Q: The target is a carboxypeptidase regulatory-like domain-containing protein from Laceyella.

Target sequence: MMRTPTPLILLLCCLLSACGGTAETANPHPSAMPEQASPPKALTDVSGQVLDQLGNPLPGVIVTPIPTGSHPVALPRIVRYTDANGKFTWPVPPGTYDFTFQCNGYLGQRISVDTTKTKAPITVRLMPAK

Starting antibody Fv, numbered sequentially along each chain: VH: QVQLVQSGAEVKKPGSSVKVSCKASGGSFSNSGISWVRQAPGQGLEYLGWIYPVNGYTKYNEKFKGRVTITADKSTSTAYMELSSLRSEDTAVYYCARYSLTDDPSDDNEYWGQGTMVTVSS VL: DVVMTQSPLSLPVTLGQPASISCRSSQSLLFSDGNTYLYWFQQRPGQSPRRLIYKASNRDSGVPDRFSGSGSGTDFTLKISRVEAEDVGVYYCMQGLYLQSTFGQGTKLEIK

The predicted pose of the binder on its target:
Amino acid sequence: MMRTPTPLILLLCCLLSACGGTAETANPHPSAMPEQASPPKALTDVSGQVLDQLGNPLPGVIVTPIPTGSHPVALPRIVRYTDANGKFTWPVPPGTYDFTFQCNGYLGQRISVDTTKTKAPITVRLMPAK
Amino acid sequence: QVQLVQSGAEVKKPGSSVKVSCKASGGSFSNSGISWVRQAPGQGLEYLGWIYPVNGYTKYNEKFKGRVTITADKSTSTAYMELSSLRSEDTAVYYCARYSLTDDPSDDNEYWGQGTMVTVSS
Amino acid sequence: DVVMTQSPLSLPVTLGQPASISCRSSQSLLFSDGNTYLYWFQQRPGQSPRRLIYKASNRDSGVPDRFSGSGSGTDFTLKISRVEAEDVGVYYCMQGLYLQSTFGQGTKLEIK
């Protein structure tokens, strides 16, 4: 079957990652089906693009949401990476977060996000570490 | 191959502190999470907390009421767990565990240190 | 906190016979990405814990195929199709969806 041509292109993007992380090939979106005891809450996408100091996209940047609110959220212990165009999408439960951005050779960044207030994609610029 | 080596056994008096180290070799320290788990004699596993060395963020089990501090030193690939105001109930084997933060099935392994016995006695 | 409840807590089994361990979570462990963040660990006597199963049903590298995990949402099962002497130990389930991960009480498997 020919659903999609190319995991191959996405693999090449991962191999070309500037930051040592793997560029993500897809944005898993919840197809959530409530389970018996506690159905999952609706998710909100936090999205954006990470660029270097010259405005070039940075693939393979590690993007980590850290919840900062007072109540617990369901958030698995994983990170996501920027794609070949430096873009990321993080589906998170509604709430407040510190999003961190880490890339080898660059100074890290931290952006505070309140999913009820921040609707537009975030632009993040990383400066070289030296 | 990833290997975690913990510091040696300790005997402590009540009210003091202990700091256990966990040195990782092999694999990427920065792309991992480090968890600390303890086991009192004859008891089950109890989670203490977790750190992402890449950004230094931690989460702690609220049972310990701020007595636990977890840190990481990326330059030495070493994580630390410090437990303060020790009580006899804190006598346990303390484990560190490393897990991958990636969603890649080929890199979804978990490794445990050998454990560090901490004995709290008067 | 998410409570993980195992049954039975003690499991004597005859060599070569199947064994089954249940784990119930007080919260659904199904996340919106389609994954279920339930893990199974084995601790042999005198050893560190070892992960057997990740994300409910996936065996770790080097885990014999006689071990299998199943279940969804809140109810999970670890099965051993044919118990061997080396399977003696304590088995734990763990949830990894809520950031303060929690373990079940453990199930001690013994050869009778």
């Amino acid at each position: 079957m020919m659903r999609t041509p190319t995991p191959l292109i996405l693999l090449l993007c991962c191999l070309l990652s500037a930051c040592g992380g793997t560029a993500e090939t897809a944005n898993p979106h919840p197809s959530a089906m409530p389970e018996q005891a506690s159905p999952p809450k609706a998710l909100t996408d936090v999205s954006g693009q990470v660029l270097d100091q010259l405005g070039n996209p940075l693939p393979g940047v590690i993007v980590t949401p850290i919840p900062t609110g007072s109540h617990p959220v369901a958030l698995p212990r994983i990170v996501r990476y920027t794609d070949a165009n430096g873009k990321f999408t993080w589906p998170v439960p509604p709430g407040t977060y510190d999003f961190t951005f880490q890339c080898n050779g660059y100074l890290g960044q931290r952006i505070s996000v309140d999913t009820t207030k921040t609707k537009a994609p975030i632009t993040v610029r990383l400066m070289p570490a030296k | 191959q990833v290997q975690l080596v913990q510091s040696g056994a300790e005997v402590k008096k009540p009210g003091s502190s202990v700091k256990v180290s966990c040195k990782a070799s092999g694999g990427s320290f920065s792309n991992s999470g480090i968890s600390w788990v303890r086991q009192a004699p004859g008891q089950g596993l109890e989670y203490l907390g977790w750190i992402y060395p890449v950004n230094g963020y931690t989460k702690y089990n609220e049972k310990f009421k701020g007595r636990v501090t977890i840190t990481a030193d990326k330059s030495t690939s070493t994580a630390y767990m410090e437990l303060s105001s020790l009580r006899s109930e804190d006598t346990a084997v303390y484990y560190c565990a490393r897990y991958s933060l990636t969603d890649d099935p080929s890199d979804d392994n978990e490794y445990w240190g050998q454990g560090t016995m901490v004995t709290v006695s008067s | 906190d998410v409570v993980m409840t195992q049954s039975p807590l003690s499991l004597p089994v005859t060599l070569g016979q199947p064994a089954s361990i249940s784990c119930r979570s007080s919260q659904s462990l199904l996340f919106s990405d389609g994954n279920t963040y339930l893990y199974w660990f084995q601790q042999r006597p005198g050893q560190s814990p070892r992960r057997l199963i990740y994300k409910a049903s996936n065996r770790d590298s080097g885990v014999p195929d006689r071990f299998s995990g199943s279940g969804s949402g809140t109810d999970f099962t670890l099965k051993i199709s044919r118990v061997e002497a080396e399977d003696v130990g304590v088995y734990y389930c763990m949830q990894g969806l809520y950031l303060q991960s929690t373990f079940g009480q453990g199930t001690k498997l013994e050869i009778k």

A: The structures are computed rather than measured, so every effect on binding is a prediction.

Q: What happens to binding in the first round, with VH Leu101 to Tyr and VL Ser32 to Phe?

A: It is predicted to stay put. In CDR-H3, either residue packs against target Val79 and makes a backbone hydrogen bond with it, which may explain the tolerance. In CDR-L1, Phe32 reaches target Ala42 as well as Leu43. The pose shifts, and the starting design remains the running best.

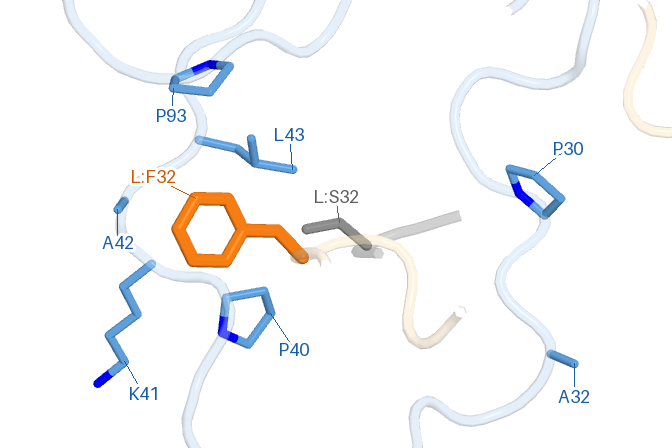
VL Ser32 to Phe, with the old side chain gray, the new one orange, and target residues including Ala42 and Leu43 blue. In every panel, a dashed line is a polar contact in that particular model; only those that persist from model to model count as bonds in the text.

Q: Does VH Tyr99 to His do anything to binding at all?

A: Not really, it's predicted to be neutral and isn't kept. This CDR-H3 tyrosine rests against target Arg77, while the smaller histidine only grazes it, suggesting that the packing contributes little.

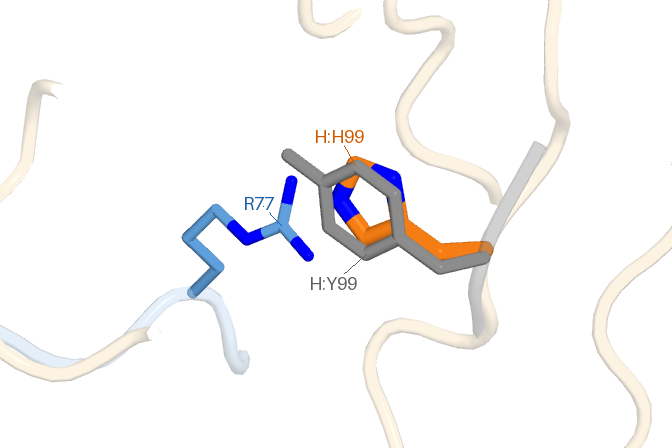
VH Tyr99 to His, shown with target Arg77.

Q: Verdict on VH Tyr57 to Asn with VL Tyr98 to Phe?

A: Detrimental in the prediction, so both are dropped. In CDR-H2, Asn57 still meets target Ile66 but trades packing against Thr100 for a hydrogen bond. The pose moves, and VH Asn55 gains a hydrogen bond to target Thr64. In CDR-L3, Phe98 preserves the contacts with target Val73 and Ala74. Losing the VH ring is a plausible cause, though neither mutation is tested alone.

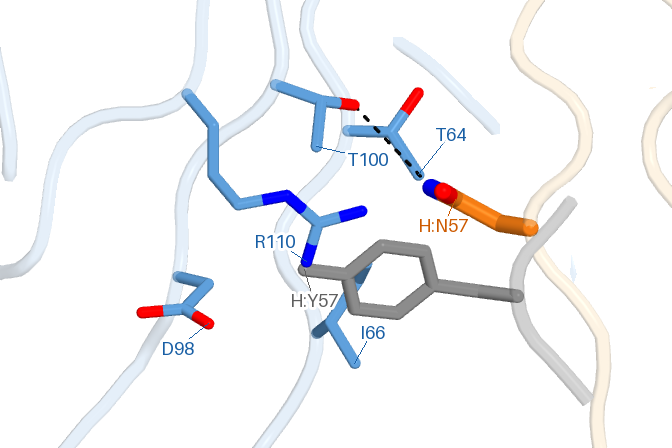
VH Tyr57 to Asn, shown with target Thr64, Ile66, Asp98 and Thr100.

Q: What happens to binding with VL Ser28 to Phe and VL Leu30 to Ile?

A: It likely stays put, by the prediction. In CDR-L1, Ser28 has no lasting contact, whereas Phe28 lies along target Ala37 through Pro40. Position 30 only brushes the target either way. The extra contact brings no evident benefit, and neither mutation is kept.

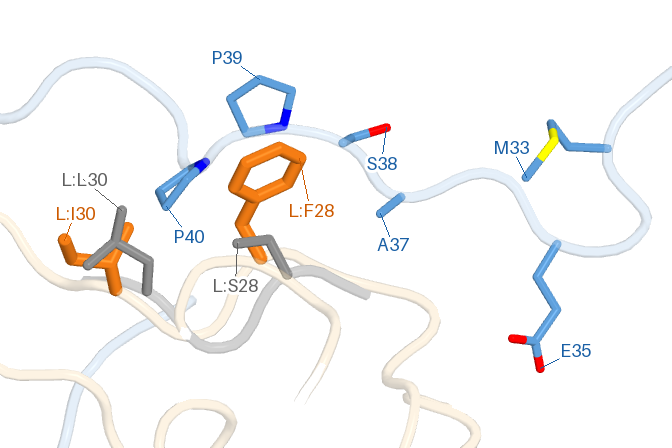
VL Ser28 to Phe and Leu30 to Ile, shown with target Glu35 and Ala37 through Pro40.

Q: Does VH Asn31 to Tyr with VL Ser32 to Phe do anything?

A: Not really, the pair is modelled as neutral and left behind. In CDR-H1, Tyr31 settles against target Ile62, which asparagine hardly reaches. VL Phe32 adds target Pro40 to its Leu43 contact, but neighboring VL Phe31 loses Leu43, so gains and losses may cancel.

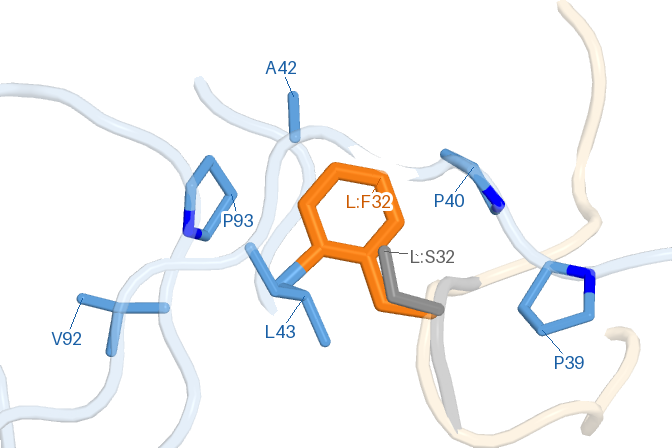
VL Ser32 to Phe near target Pro40 and Leu43, with the old binder laid onto the new pose.

Q: Verdict on VH Thr102 to Val?

A: Neutral, as computed, and not kept. Replacing a hydroxyl with a methyl turns this CDR-H3 residue's glancing contact with target Tyr81 into packing, apparently without much reward.

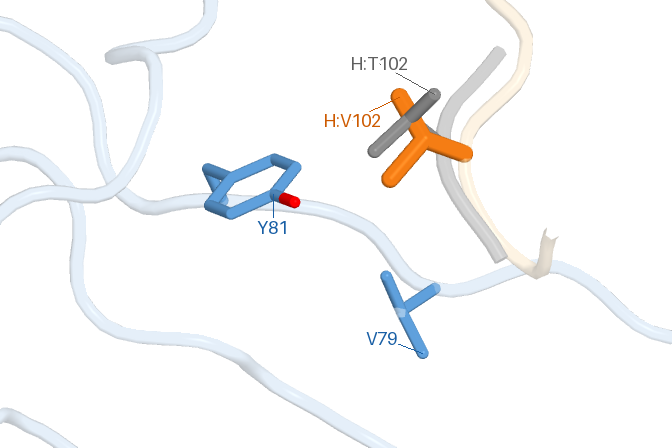
VH Thr102 to Val, shown with target Val79 and Tyr81.

Q: What happens to binding in the VH Val54 to Ile variant?

A: It is expected to stay about the same. In CDR-H2, valine sits against target Ile62 and Gln102, while isoleucine retains only Gln102. The starting design is still the running best.

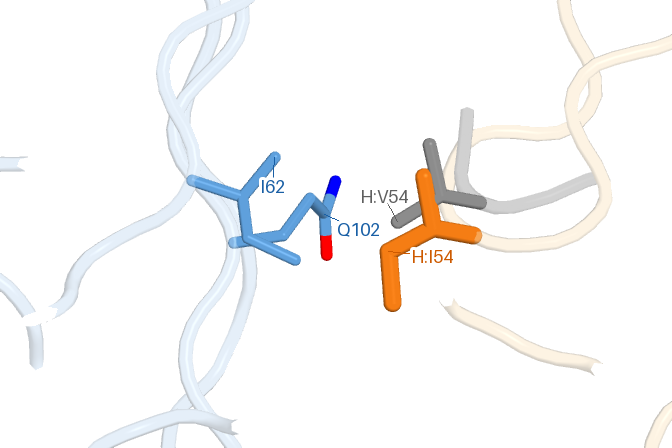
VH Val54 to Ile, shown with target Ile62 and Gln102.

Q: Does VH Tyr99 to Glu do anything to binding?

A: Yes, it is predicted to strengthen it, and this becomes the running best. A salt bridge replaces tyrosine's packing against the positively charged target Arg77. The pose also shifts, and VH Trp50 comes against that arginine. Either the charge pairing or the new seating could account for the gain.

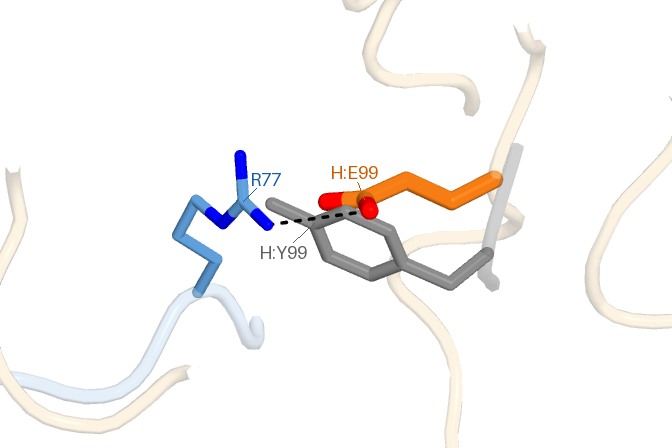
VH Tyr99 to Glu, shown with target Arg77.

Q: Verdict on VH Pro53 to Val with VH Glu99 to Lys?

A: Beneficial in the prediction, and both carry forward. The salt bridge to target Arg77 disappears, and Lys99 finds no stable partner on the target. Position 53 in CDR-H2 has none before or after. The contacts don't explain this gain. The pose shifts, and replacing proline might let the loop settle differently, but neither mutation can be credited alone.

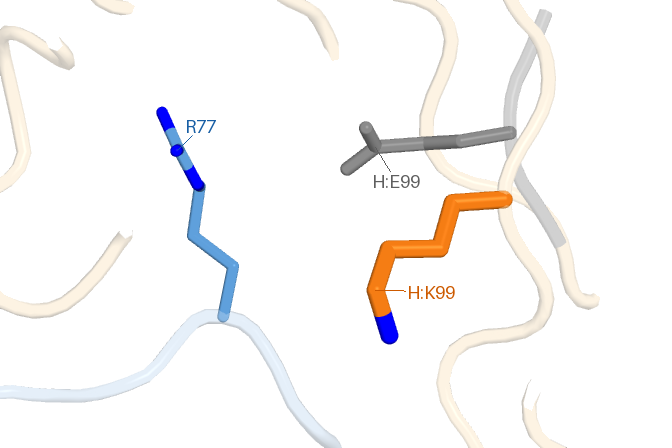
VH Glu99 to Lys, shown with target Arg77.

Q: What happens to binding with VH Val54 to Ile and VL Leu97 to Trp?

A: It is predicted to fall sharply, so both are dropped. Ile54 keeps valine's contacts. In CDR-L3, Trp97 retains target Ala74 and the backbone hydrogen bond with Leu75, but loses Pro76. The pose changes, and although VH Ser35 and Tyr47 gain contact with target Arg77, VH Leu101 loses its backbone bond with target Val79. Since Ile54 alone is neutral in the starting design, the bulky tryptophan is the likelier cause.

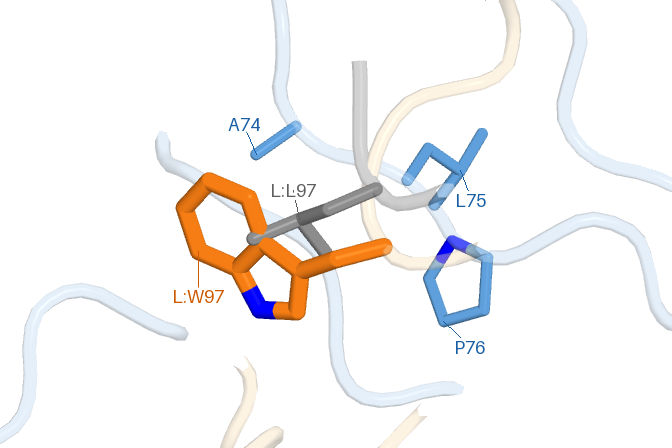
VL Leu97 to Trp, shown with target Ala74, Leu75 and Pro76.

Q: Does VH Asn31 to Trp do anything to binding?

A: Yes, it greatly weakens predicted binding and is discarded. Asparagine only skims target Ile62 and Tyr81. Tryptophan presses against target Gly20, Ile62 and Asn104, while VH Val54 loses its hold on Ile62. The large ring may be displacing a more useful contact.

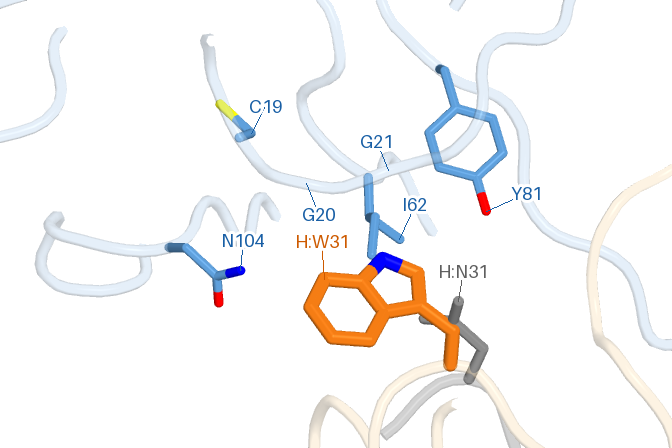
VH Asn31 to Trp, shown with target Gly20, Ile62, Tyr81 and Asn104.

Q: Verdict on VH Asn31 to Leu with VL Leu99 to Asp?

A: Beneficial, as modelled, giving a new running best. Leu31 makes hydrophobic contact with target Ile62 without dislodging VH Val54. In CDR-L3, Asp99 gives up leucine's packing against target Pro67 and Arg77 and only brushes Val73 and Arg77, while VL Leu97 gains packing against target Leu75. Leucine may fit VH position 31 better than the aromatics, and an acid may suit the arginine's surroundings, but this round doesn't separate the effects.

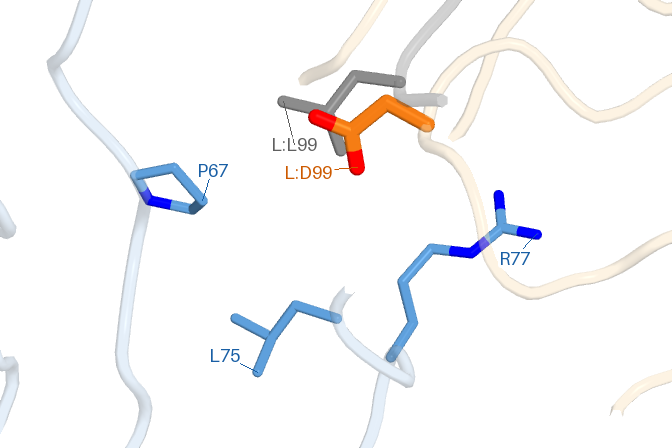
VL Leu99 to Asp, shown with target Pro67, Leu75 and Arg77.

Q: What happens to binding with VL Ser32 to Gln and VL Gln100 to Arg?

A: It is predicted to go up, and both join the running best. Gln32 keeps serine's contact with target Leu43 and its hydrogen bond to the Lys41 backbone, and the longer side chain also reaches Pro40. In CDR-L3, Arg100 grazes target Pro72, where glutamine has no steady contact. Farther away, VH Tyr57 gains packing and a hydrogen bond with target Asp98, and VH Lys59 bonds to the target Pro67 backbone. The pair's benefit may therefore be partly indirect.

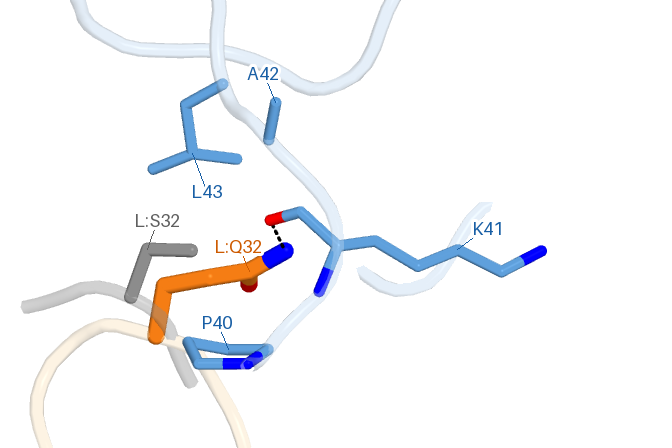
VL Ser32 to Gln, shown with target Pro40 through Leu43.

Q: Does VH Leu101 to Val with VL Asp99 to Gly do anything?

A: Yes, the pair is expected to weaken binding, so neither stays. Val101 preserves the packing and backbone bond with target Val79. In the running best, VL Asp99 now hydrogen-bonds through its backbone to target Arg77, and glycine loses that bond, perhaps by loosening the loop. The pose shifts, VH Tyr57 lets go of target Asp98, and VH Asn55 loses its packing against target Thr100. Either mutation could be responsible.

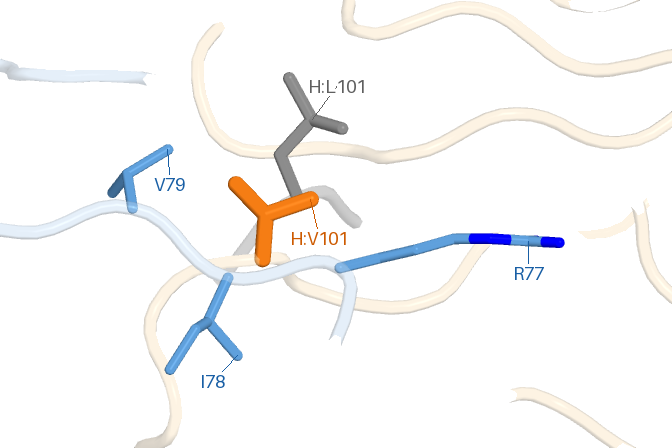
VH Leu101 to Val, shown with target Arg77, Ile78 and Val79.

Q: Which design is best overall?

A: The one combining VH Asn31 to Leu, Pro53 to Val and Tyr99 to Lys with VL Ser32 to Gln, Leu99 to Asp and Gln100 to Arg. It is predicted to be far better than the start, with a confidently modelled interface.

Its sequence is: VH: QVQLVQSGAEVKKPGSSVKVSCKASGGSFSLSGISWVRQAPGQGLEYLGWIYVVNGYTKYNEKFKGRVTITADKSTSTAYMELSSLRSEDTAVYYCARKSLTDDPSDDNEYWGQGTMVTVSS VL: DVVMTQSPLSLPVTLGQPASISCRSSQSLLFQDGNTYLYWFQQRPGQSPRRLIYKASNRDSGVPDRFSGSGSGTDFTLKISRVEAEDVGVYYCMQGLYDRSTFGQGTKLEIK

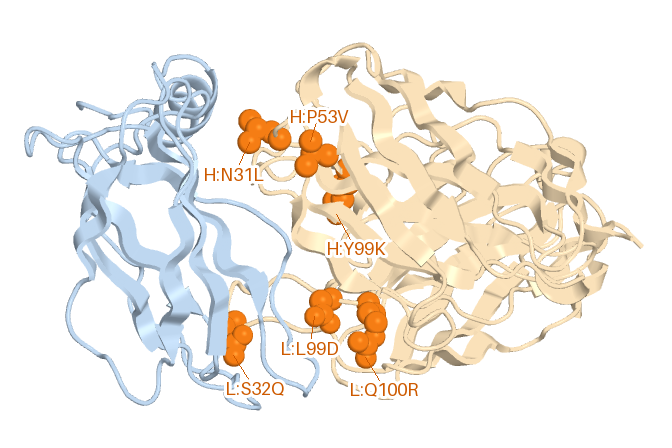
The whole final complex, with the target pale blue, the binder pale orange, and side chains that differ from the start as orange spheres.

Q: What does this target want from a binder?

A: The predictions favor a close fit along the target loop from Pro72 to Val79. VL Leu97 and VH Leu101 supply backbone hydrogen bonds and hydrophobic packing, supported by the rings of VL Phe31, Tyr37 and Tyr98. Target Arg77 rests against VH Trp50 and Tyr52 and hydrogen-bonds to VL Ser101 and the VL Asp99 backbone, with no salt bridge needed from VH position 99.

On the target's strands, they favor moderately sized aliphatic residues at VH 31 and 54 around target Ile62, aromatics at VH 52 and 57 over Ile66, and hydrogen bonds from VH Asn55, Tyr57 and Lys59. Glutamine at VL 32 appears to suit the target's Pro40 to Leu43 stretch.

They disfavor tryptophan at VH 31 and probably VL 97. Paired mutations also suggest caution with asparagine at VH 57, and with glycine at VL 99 alongside valine at VH 101. Added contact alone often brings no predicted gain, so avoid bulk that costs existing packing or backbone bonds.